The target was a gamma-glutamylcyclotransferase family protein from Gammaproteobacteria, or possibly one domain of it. Its site consisted mostly of loops, with contributions from helices and strands, and mixed acidic side chains with aromatic and aliphatic ones.

Target sequence: MQHLVFVYGTLRRDEANHYLLQGSELLGVFETPPQYALYDFSTLPGIVEGHEVITGEVYRISDEVLAKLDIFEDVPIEYRRETIDTPFGEAWIYIYQGTESGKAIESGDWNLRN

The binder was an antibody Fv, starting from: VH: QVQLQESGPGLVKPSETLSLTCTVSGFSIIGRAVHWVRQAPGKGLEWLGVINYLGNTAYNTPFTSRLTISVDTSKNQFSLKLSSVTAADTAVYYCARQVMRAMDHWGQGTLVTVSS VL: EIVLTQSPDFQSVTPKEKVTITCRASQSVSNLLHWYQQKPDQSPKLLIKHATTLESGIPSRFSGSGSGTDFTLTINSLEAEDAATYYCQQSFSVPRTFGQGTKLEIK

The two are predicted to dock like this:
């Protein structure tokens, strides 16, 4: 079975954890509706509810890749999966469940975090 | 002011159930997870499991049949039960708060001795 | 499960010297590797999170480096109070695992 996933942090192209998506198909770049906020928790990215647009990438992935991503994202302990509509179809998105403060990435784009 | 404190019986007989409570204060448990880690005398640290405030758990593989971790949000308490204990379960038991995947605050630990 | 192997197991060290402790993971843990200090009869204390980030309140003589499978904890100019056992720990996957520990003693 195949899934779509929206990735917004270290799973993106040229980021440290992108290798977890090896063999998956990039469908394109996507910007969410303005319903999130992006944080850097000491190099651990996370989104929570908010009012910002998040920039990311949508991939077509296998069940095996989805299972690996769930492990990497510590589902269901630290992150949860939800769905979001994209022009490519309904995609999974990982939502941070903690409440601590991080460094806000006001642009909504992990590539612009510095 | 962040505090975690383990409590429970210090002596448990073989084959019985070890029961511990971790009482937390100085932070909201909402959005938080708590780990249980133990350390046998003179040995290293052994991860037992984790629970979040919603009751979701993960356990270390050798303990999946004997270990239950639970949370009572109304009491700010996390609990551990380990059934069918042996002398090998003698250890100091810690609870620790998770923040951004790290265990940033630990309880003082409580020694549990399994002995007849 | 991910095995973390620390080196050395034990080191006797002189104050003011630089101390290096390594942690090798059996597979990549990205930067989800943390360092703890445990003094005798005390709870572990977080020193370094996410491989390189110094925890608030920890002296700047401590630093961490590495990613993937090879990680290092460095103590620049050791002080007497740094005599302790040091553990690395990965949070990349379940089960979480600790290294076997490195005990530092003062000569």
């Amino acid at each position: 079975m195949q899934h779509l996933v929206f990735v917004y942090g270290t799973l993106r192209r040229d980021e440290a954890n992108h290798y977890l998506l090896q063999g998956s198909e990039l469908l394109g770049v996507f910007e969410t509706p303005p319903q999130y906020a992006l944080y850097d928790f000491s190099t651990l990215p996370g989104i929570v509810e908010g009012h910002e647009v998040i920039t990311g990438e949508v991939y077509r992935i296998s069940d095996e890749v989805l299972a690996k991503l769930d492990i990497f994202e510590d589902v269901p302990i630290e992150y949860r999966r939800e769905t979001i509509d994209t022009p490519f179809g309904e995609a999974w998105i990982y939502i941070y469940q903690g409440t601590e403060s991080g460094k806000a990435i006001e642009s909504g784009d992990w590539n612009l975090r510095n | 002011q962040v505090q975690l404190q383990e409590s429970g019986p210090g002596l448990v007989k073989p084959s019985e159930t070890l029961s511990l409570t971790c009482t937390v204060s100085g932070f909201s448990i909402i959005g938080r997870a708590v780990h249980w880690v133990r350390q046998a005398p003179g040995k290293g640290l052994e991860w037992l499991g984790v629970i979040n405030y919603l009751g979701n758990t993960a356990y270390n593989t050798p303990f999946t049949s004997r270990l239950t971790i639970s949370v009572d949000t109304s009491k700010n308490q996390f609990s551990l039960k380990l059934s069918s204990v042996t002398a090998a379960d003698t250890a100091v038991y810690y609870c620790a708060r998770q923040v951004m995947r790290a265990m940033d605050h630990w309880g003082q630990g409580t020694l549990v001795t399994v002995s007849s | 499960e991910i095995v973390l192997t620390q080196s050395p197991d034990f080191q006797s060290v002189t104050p003011k010297e630089k101390v290096t402790i390594t942690c090798r993971a059996s597979q990549s843990v990205s930067n989800l590797l943390h360092w703890y200090q445990q003094k005798p009869d005390q709870s572990p204390k977080l020193l370094i999170k996410h491989a390189t980030t110094l925890e608030s309140g920890i002296p700047s003589r401590f630093s961490g480096s590495g990613s993937g499978t090879d990680f290092t904890l460095t103590i620049n100019s050791l002080e007497a109070e740094d005599a302790a056992t040091y553990y690395c720990q990965q949070s990349f996957s379940v089960p979480r695992t600790f290294g076997q520990g490195t005990k530092l003693e003062i000569k």

Structures and the effects of substitutions were all computed, not measured. Numbering runs sequentially along each chain; binder residues are marked VH or VL, and unmarked residues belong to the target.

In the starting model, CDR-H3 met the target's acidic Asp74, Glu78 and Glu100 and its hydrophobic Phe41 and Leu44. CDR-H2 covered Pro76 and Ile77, while the light chain reached residues including Asn17, Thr43 and Phe72.

## Trial 1: VH R101N

The substitution VH R101N, in CDR-H3, was strongly disfavored by the calculation. The arginine had formed salt bridges with Asp74 and Glu78 and hydrogen bonds to the backbone of Phe72 and Glu73. The variant could not be placed reliably on the target. A short, neutral asparagine presumably lacked both the reach and the charge for this acidic patch.

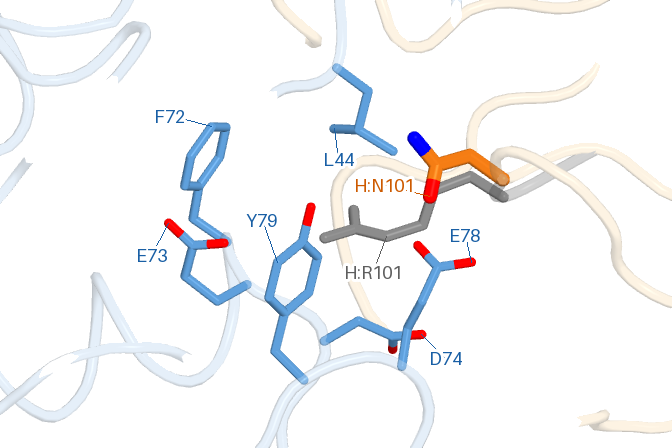
VH R101N laid onto the earlier pose, with the old side chain gray, the new one orange and target residues, including Asp74 and Glu78, blue. Here and below, any dashes link polar atoms that lie close in one sampled model; only those that persist from model to model count as bonds in the text.

## Trial 2: VH M100D

With VH M100D, the Fv was predicted to bind worse than the starting design. This CDR-H3 methionine had rested against target Phe41, Leu44 and Glu100, with a backbone hydrogen bond to Glu78. Aspartate held no lasting contact, and the pose shifted. A carboxylate was probably ill suited to both the hydrophobic and the acidic neighbors.

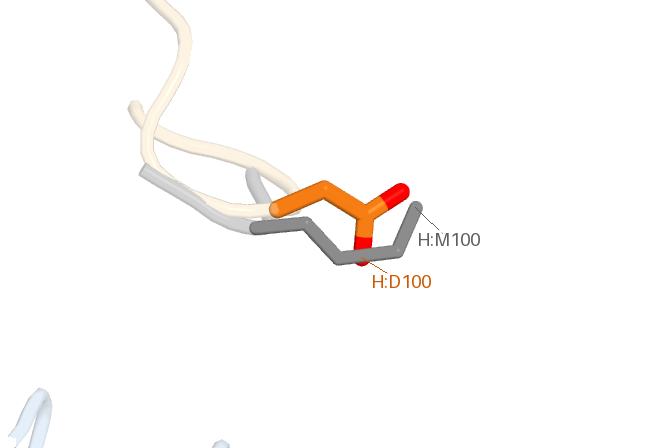
VH M100D, with the old binder laid onto the new pose and no target residue close enough to draw.

## Trial 3: VH Q98K and VL F92V

Pairing VH Q98K with VL F92V made predicted binding far worse. VH Gln98 in CDR-H3 had hydrogen-bonded to Glu78, and VL Phe92 in CDR-L3 had lain against Leu20 and Phe72. No dependable pose emerged, and the two effects could not be separated. Adding a positive charge near acidic residues was evidently no guarantee of a gain.

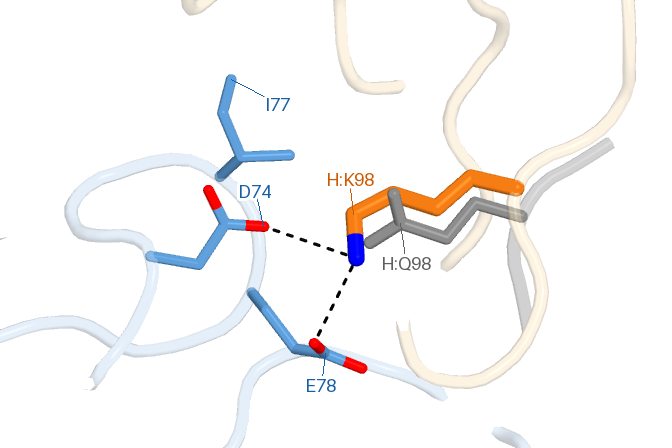
VH Q98K with target Asp74, Ile77 and Glu78.

## Trial 4: VL S28I and VL N31S

The CDR-L1 substitutions VL S28I and VL N31S were favored by the calculation, and both were carried forward. VL Ser28 had only grazed Tyr19, whereas isoleucine packed against this helical residue. VL Ser31 gave up the asparagine's hydrogen bond to Thr43.

Elsewhere, VH Gln98 gained a hydrogen bond to Asp74 and VL His50 met Leu44, while VH Ile30 lost its backbone bond to Thr99 and VH Met100 its packing with target Glu100. Covering the tyrosine ring with a nonpolar side chain was a plausible source of the gain, though neither substitution was tested alone.

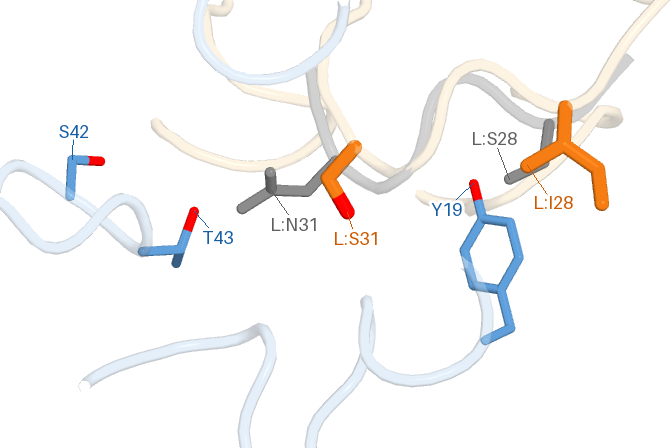
VL S28I and VL N31S with target Tyr19, Ser42 and Thr43.

## Trial 5: VH Y53V and VL I28D

A variant carrying VH Y53V and VL I28D was predicted to bind worse than the best design so far. In CDR-H2, valine lost the tyrosine's faint contact with Gln97. VL Asp28 replaced packing against Tyr19 with a hydrogen bond, which may not have repaid the cost of stripping water from a charged group. The VH change could also have contributed.

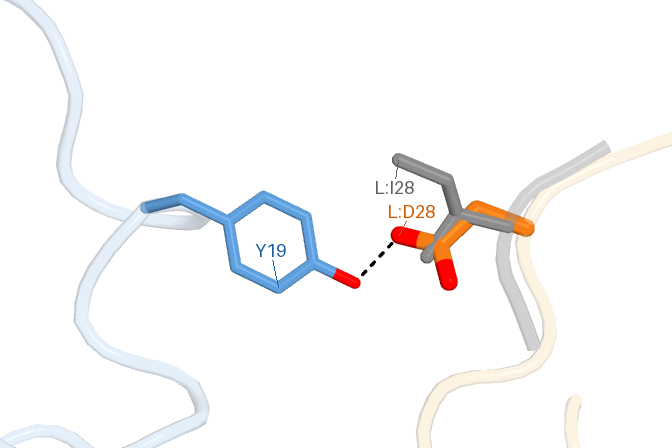
VL I28D with target Tyr19.

## Trial 6: VH R32N

VH R32N, in CDR-H1, left predicted binding about the same and was not kept. Arginine had made a hydrogen bond to Thr99 and a salt bridge with target Glu100, while asparagine made no persistent contact. Salt bridges can contribute little when water competes for both partners, as may have happened here.

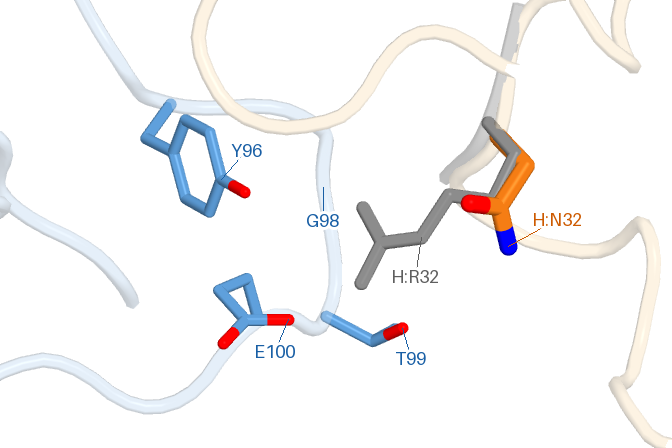
VH R32N with target Tyr96, Gly98, Thr99 and Glu100.

## Trial 7: VH V50F

VH V50F was predicted to bind far worse. The CDR-H2 valine had sat against Ile77, and with phenylalanine the model found no trustworthy arrangement of the complex. Both side chains are hydrophobic, so the likely problem was a ring too large for the space.

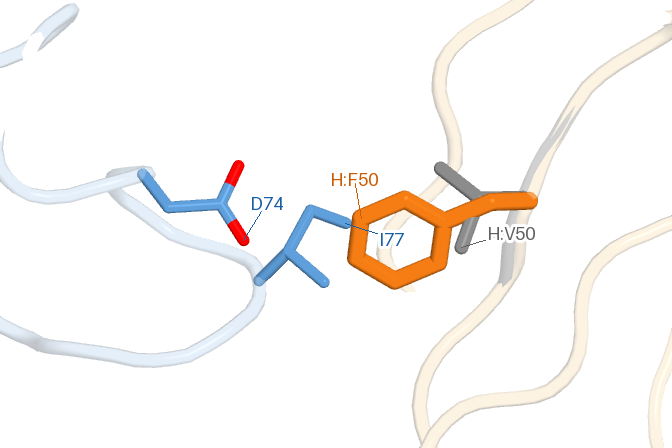
VH V50F laid onto the earlier pose, with target Asp74 and Ile77.

## Trial 8: VH G31L and VH R32G

Together, VH G31L and VH R32G were disfavored by the calculation. The Fv took a different pose, in which VH Leu31 brushed Ile77, whereas the original glycine had brushed Gln97 and Gly98. VH Gly32 lost the arginine's contacts with Thr99 and Glu100. Since that loss had been tolerated in trial 6, the added bulk or an altered CDR-H1 backbone seemed the likelier cause.

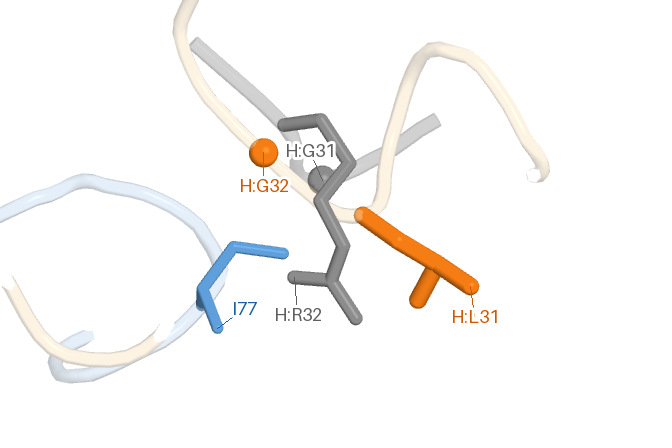
VH G31L and VH R32G with target Ile77, the old binder laid onto the new pose.

## Trial 9: VL F92V and VL R96K

In CDR-L3, VL F92V with VL R96K gave worse predicted binding. Phenylalanine had packed against Phe72, but valine only skimmed Ile71 and Phe72. Lysine preserved the arginine's salt bridge with Asp74. The lost aromatic packing was therefore the more visible explanation, although a cost from lysine could not be excluded.

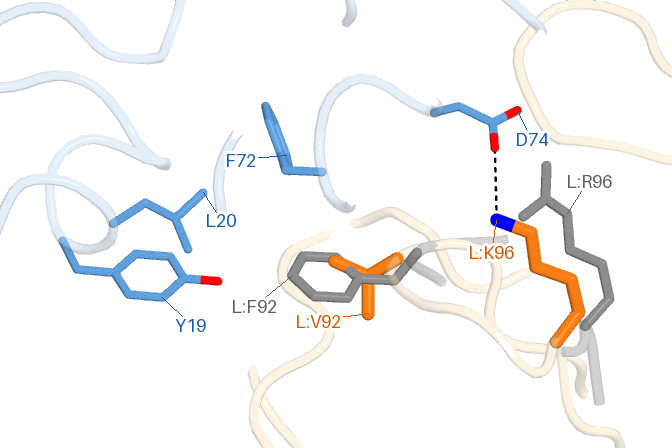
VL F92V and VL R96K with target Tyr19, Leu20, Phe72 and Asp74.

## Trial 10: VH I30S

The single substitution VH I30S was heavily disfavored by the calculation. This CDR-H1 isoleucine had made only marginal contact with Thr99, and serine made no stable contact, a difference too small to explain the result. However, VH Asn52 also lost its packing with Ile77, and VH Arg101 its contacts with Glu73. The isoleucine may have helped hold the binding loops in position.

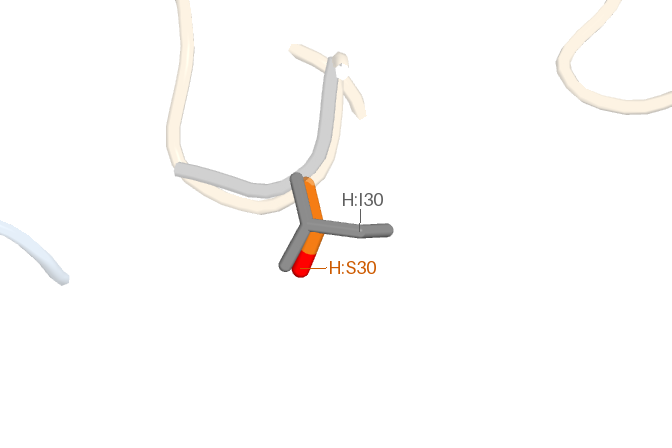
VH I30S, with the old binder laid onto the new pose and no target residue near enough to show.

## Trial 11: VH M100I

With VH M100I, the Fv was predicted to bind far better, and it became the best design so far. Methionine had packed against Phe41, Leu44 and Tyr96. Isoleucine kept both aromatic partners and the backbone hydrogen bond to Glu78, and exchanged Leu44 for target Glu100. Hydrogen bonds from VH Arg101 to Glu73 and from VL His50 to Ser42 disappeared.

The contacts alone did not account for so large a gain. A branched, less flexible hydrophobic side chain may have fitted more snugly while giving up less freedom on binding.

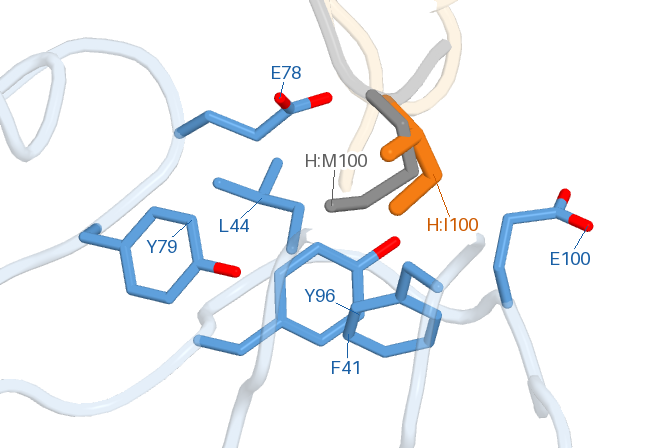
VH M100I with target residues including Phe41, Leu44, Tyr96 and Glu100.

## Trial 12: VH N52K

VH N52K made predicted binding far worse than that of the best design so far. The CDR-H2 asparagine had hydrogen-bonded to the backbone of both Pro76 and Ile77. Lysine kept the Pro76 bond and still lay against Ile77, but lost the bond to its backbone. Contacts regained by VH Arg101 and VL His50 did not compensate, suggesting that the compact amide matched this loop particularly well.

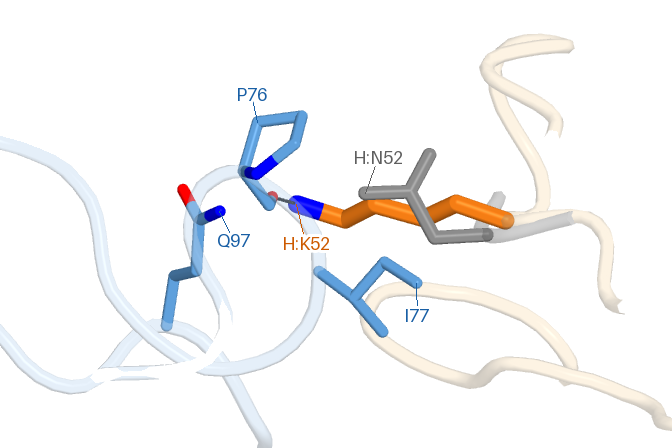
VH N52K with target Pro76, Ile77 and Gln97.

## Trial 13: VH N56M and VH I100H

The combination of VH N56M and VH I100H was strongly disfavored by the calculation. In CDR-H2, methionine rested on Pro76 as asparagine had. VH His100 still met target Phe41 and Glu100, but lost Tyr96 and the backbone bond to Glu78. A flat, more polar ring probably filled this space less well than isoleucine, though its effect was not isolated.

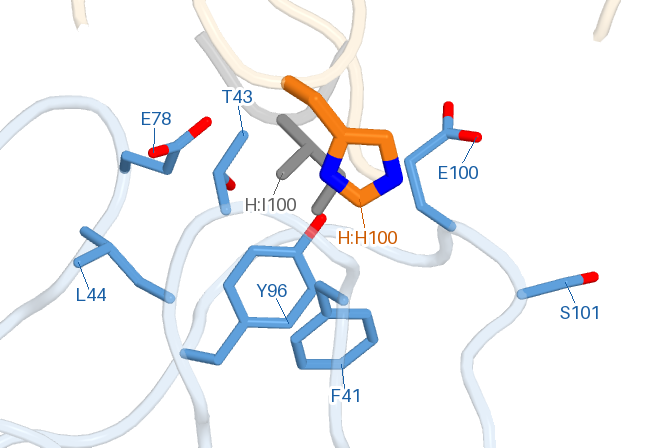
VH I100H with target residues including Phe41, Glu78, Tyr96 and Glu100.

## Trial 14: VH Y53T and VL F92Y

After VH Y53T and VL F92Y, the design was predicted to bind worse. Threonine lost the light contact with Gln97, and VL Tyr92 packed against Ile71 instead of Phe72. Several heavy-chain contacts also rearranged. The added hydroxyl may have displaced the ring, but either substitution could have been responsible.

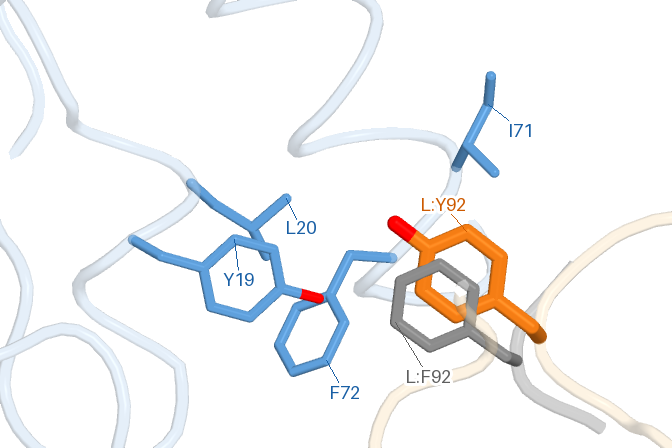
VL F92Y with target Tyr19, Leu20, Ile71 and Phe72.

## Trial 15: VH N52W and VL H50M

VH N52W plus VL H50M was predicted to bind far worse. Tryptophan lay against Ile77 and Gln97 but made neither of the asparagine's hydrogen bonds to the target backbone. In CDR-L2, methionine, like histidine, made only glancing contact around Ser42 and Thr43, and VL Thr53 lost its bond to Ser42. As in trial 12, the result was consistent with a need for the small amide, although the VL change may have added to the cost.

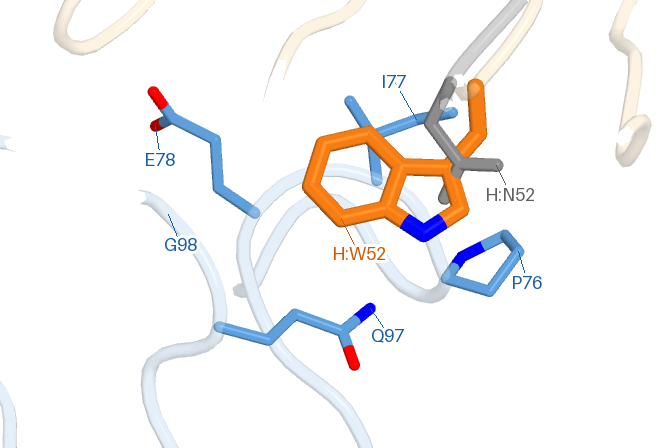
VH N52W with target residues including Pro76, Ile77 and Gln97.

## The overall best design and what the target wants

The design from trial 11 was the best overall. It carried VH M100I, VL S28I and VL N31S, had a confidently modelled interface, and was predicted to bind far better than the start.

Final sequence: VH: QVQLQESGPGLVKPSETLSLTCTVSGFSIIGRAVHWVRQAPGKGLEWLGVINYLGNTAYNTPFTSRLTISVDTSKNQFSLKLSSVTAADTAVYYCARQVIRAMDHWGQGTLVTVSS VL: EIVLTQSPDFQSVTPKEKVTITCRASQIVSSLLHWYQQKPDQSPKLLIKHATTLESGIPSRFSGSGSGTDFTLTINSLEAEDAATYYCQQSFSVPRTFGQGTKLEIK

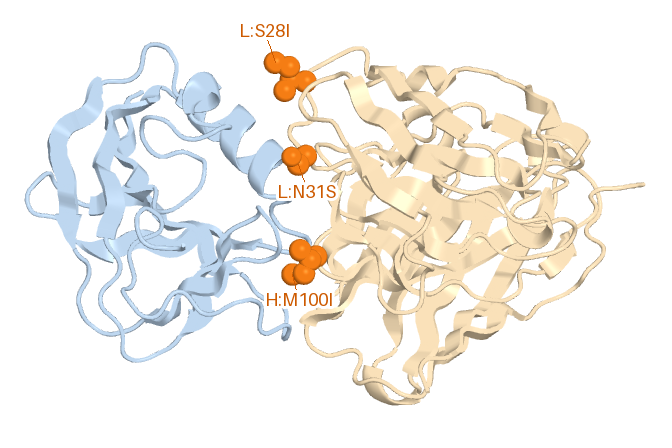
The final complex, with the target pale blue, the binder pale orange and the side chains that differ from the start as orange spheres.

The predictions favored a CDR-H3 that served both kinds of target surface: a branched hydrophobic VH Ile100 against Phe41 and Tyr96, and a long, positive VH Arg101 bridging Asp74 and Glu78. VH Gln98 and VL Arg96 also engaged that acidic patch. At the Pro76 and Ile77 loop, the preference was for compact residues, with VH Val50 for packing and VH Asn52 for bonds to the backbone. VH Ile30 was worth keeping despite its scant contact, whereas the VH Arg32 salt bridge appeared dispensable. Paired substitutions gave more tentative support to nonpolar VL Ile28 on Tyr19 and VL Phe92 on Phe72.

The calculations argued against charged or polar replacements for VH Ile100, larger side chains at VH positions 50 and 52, and short, neutral polar ones in place of VH Arg101 or VH Ile30.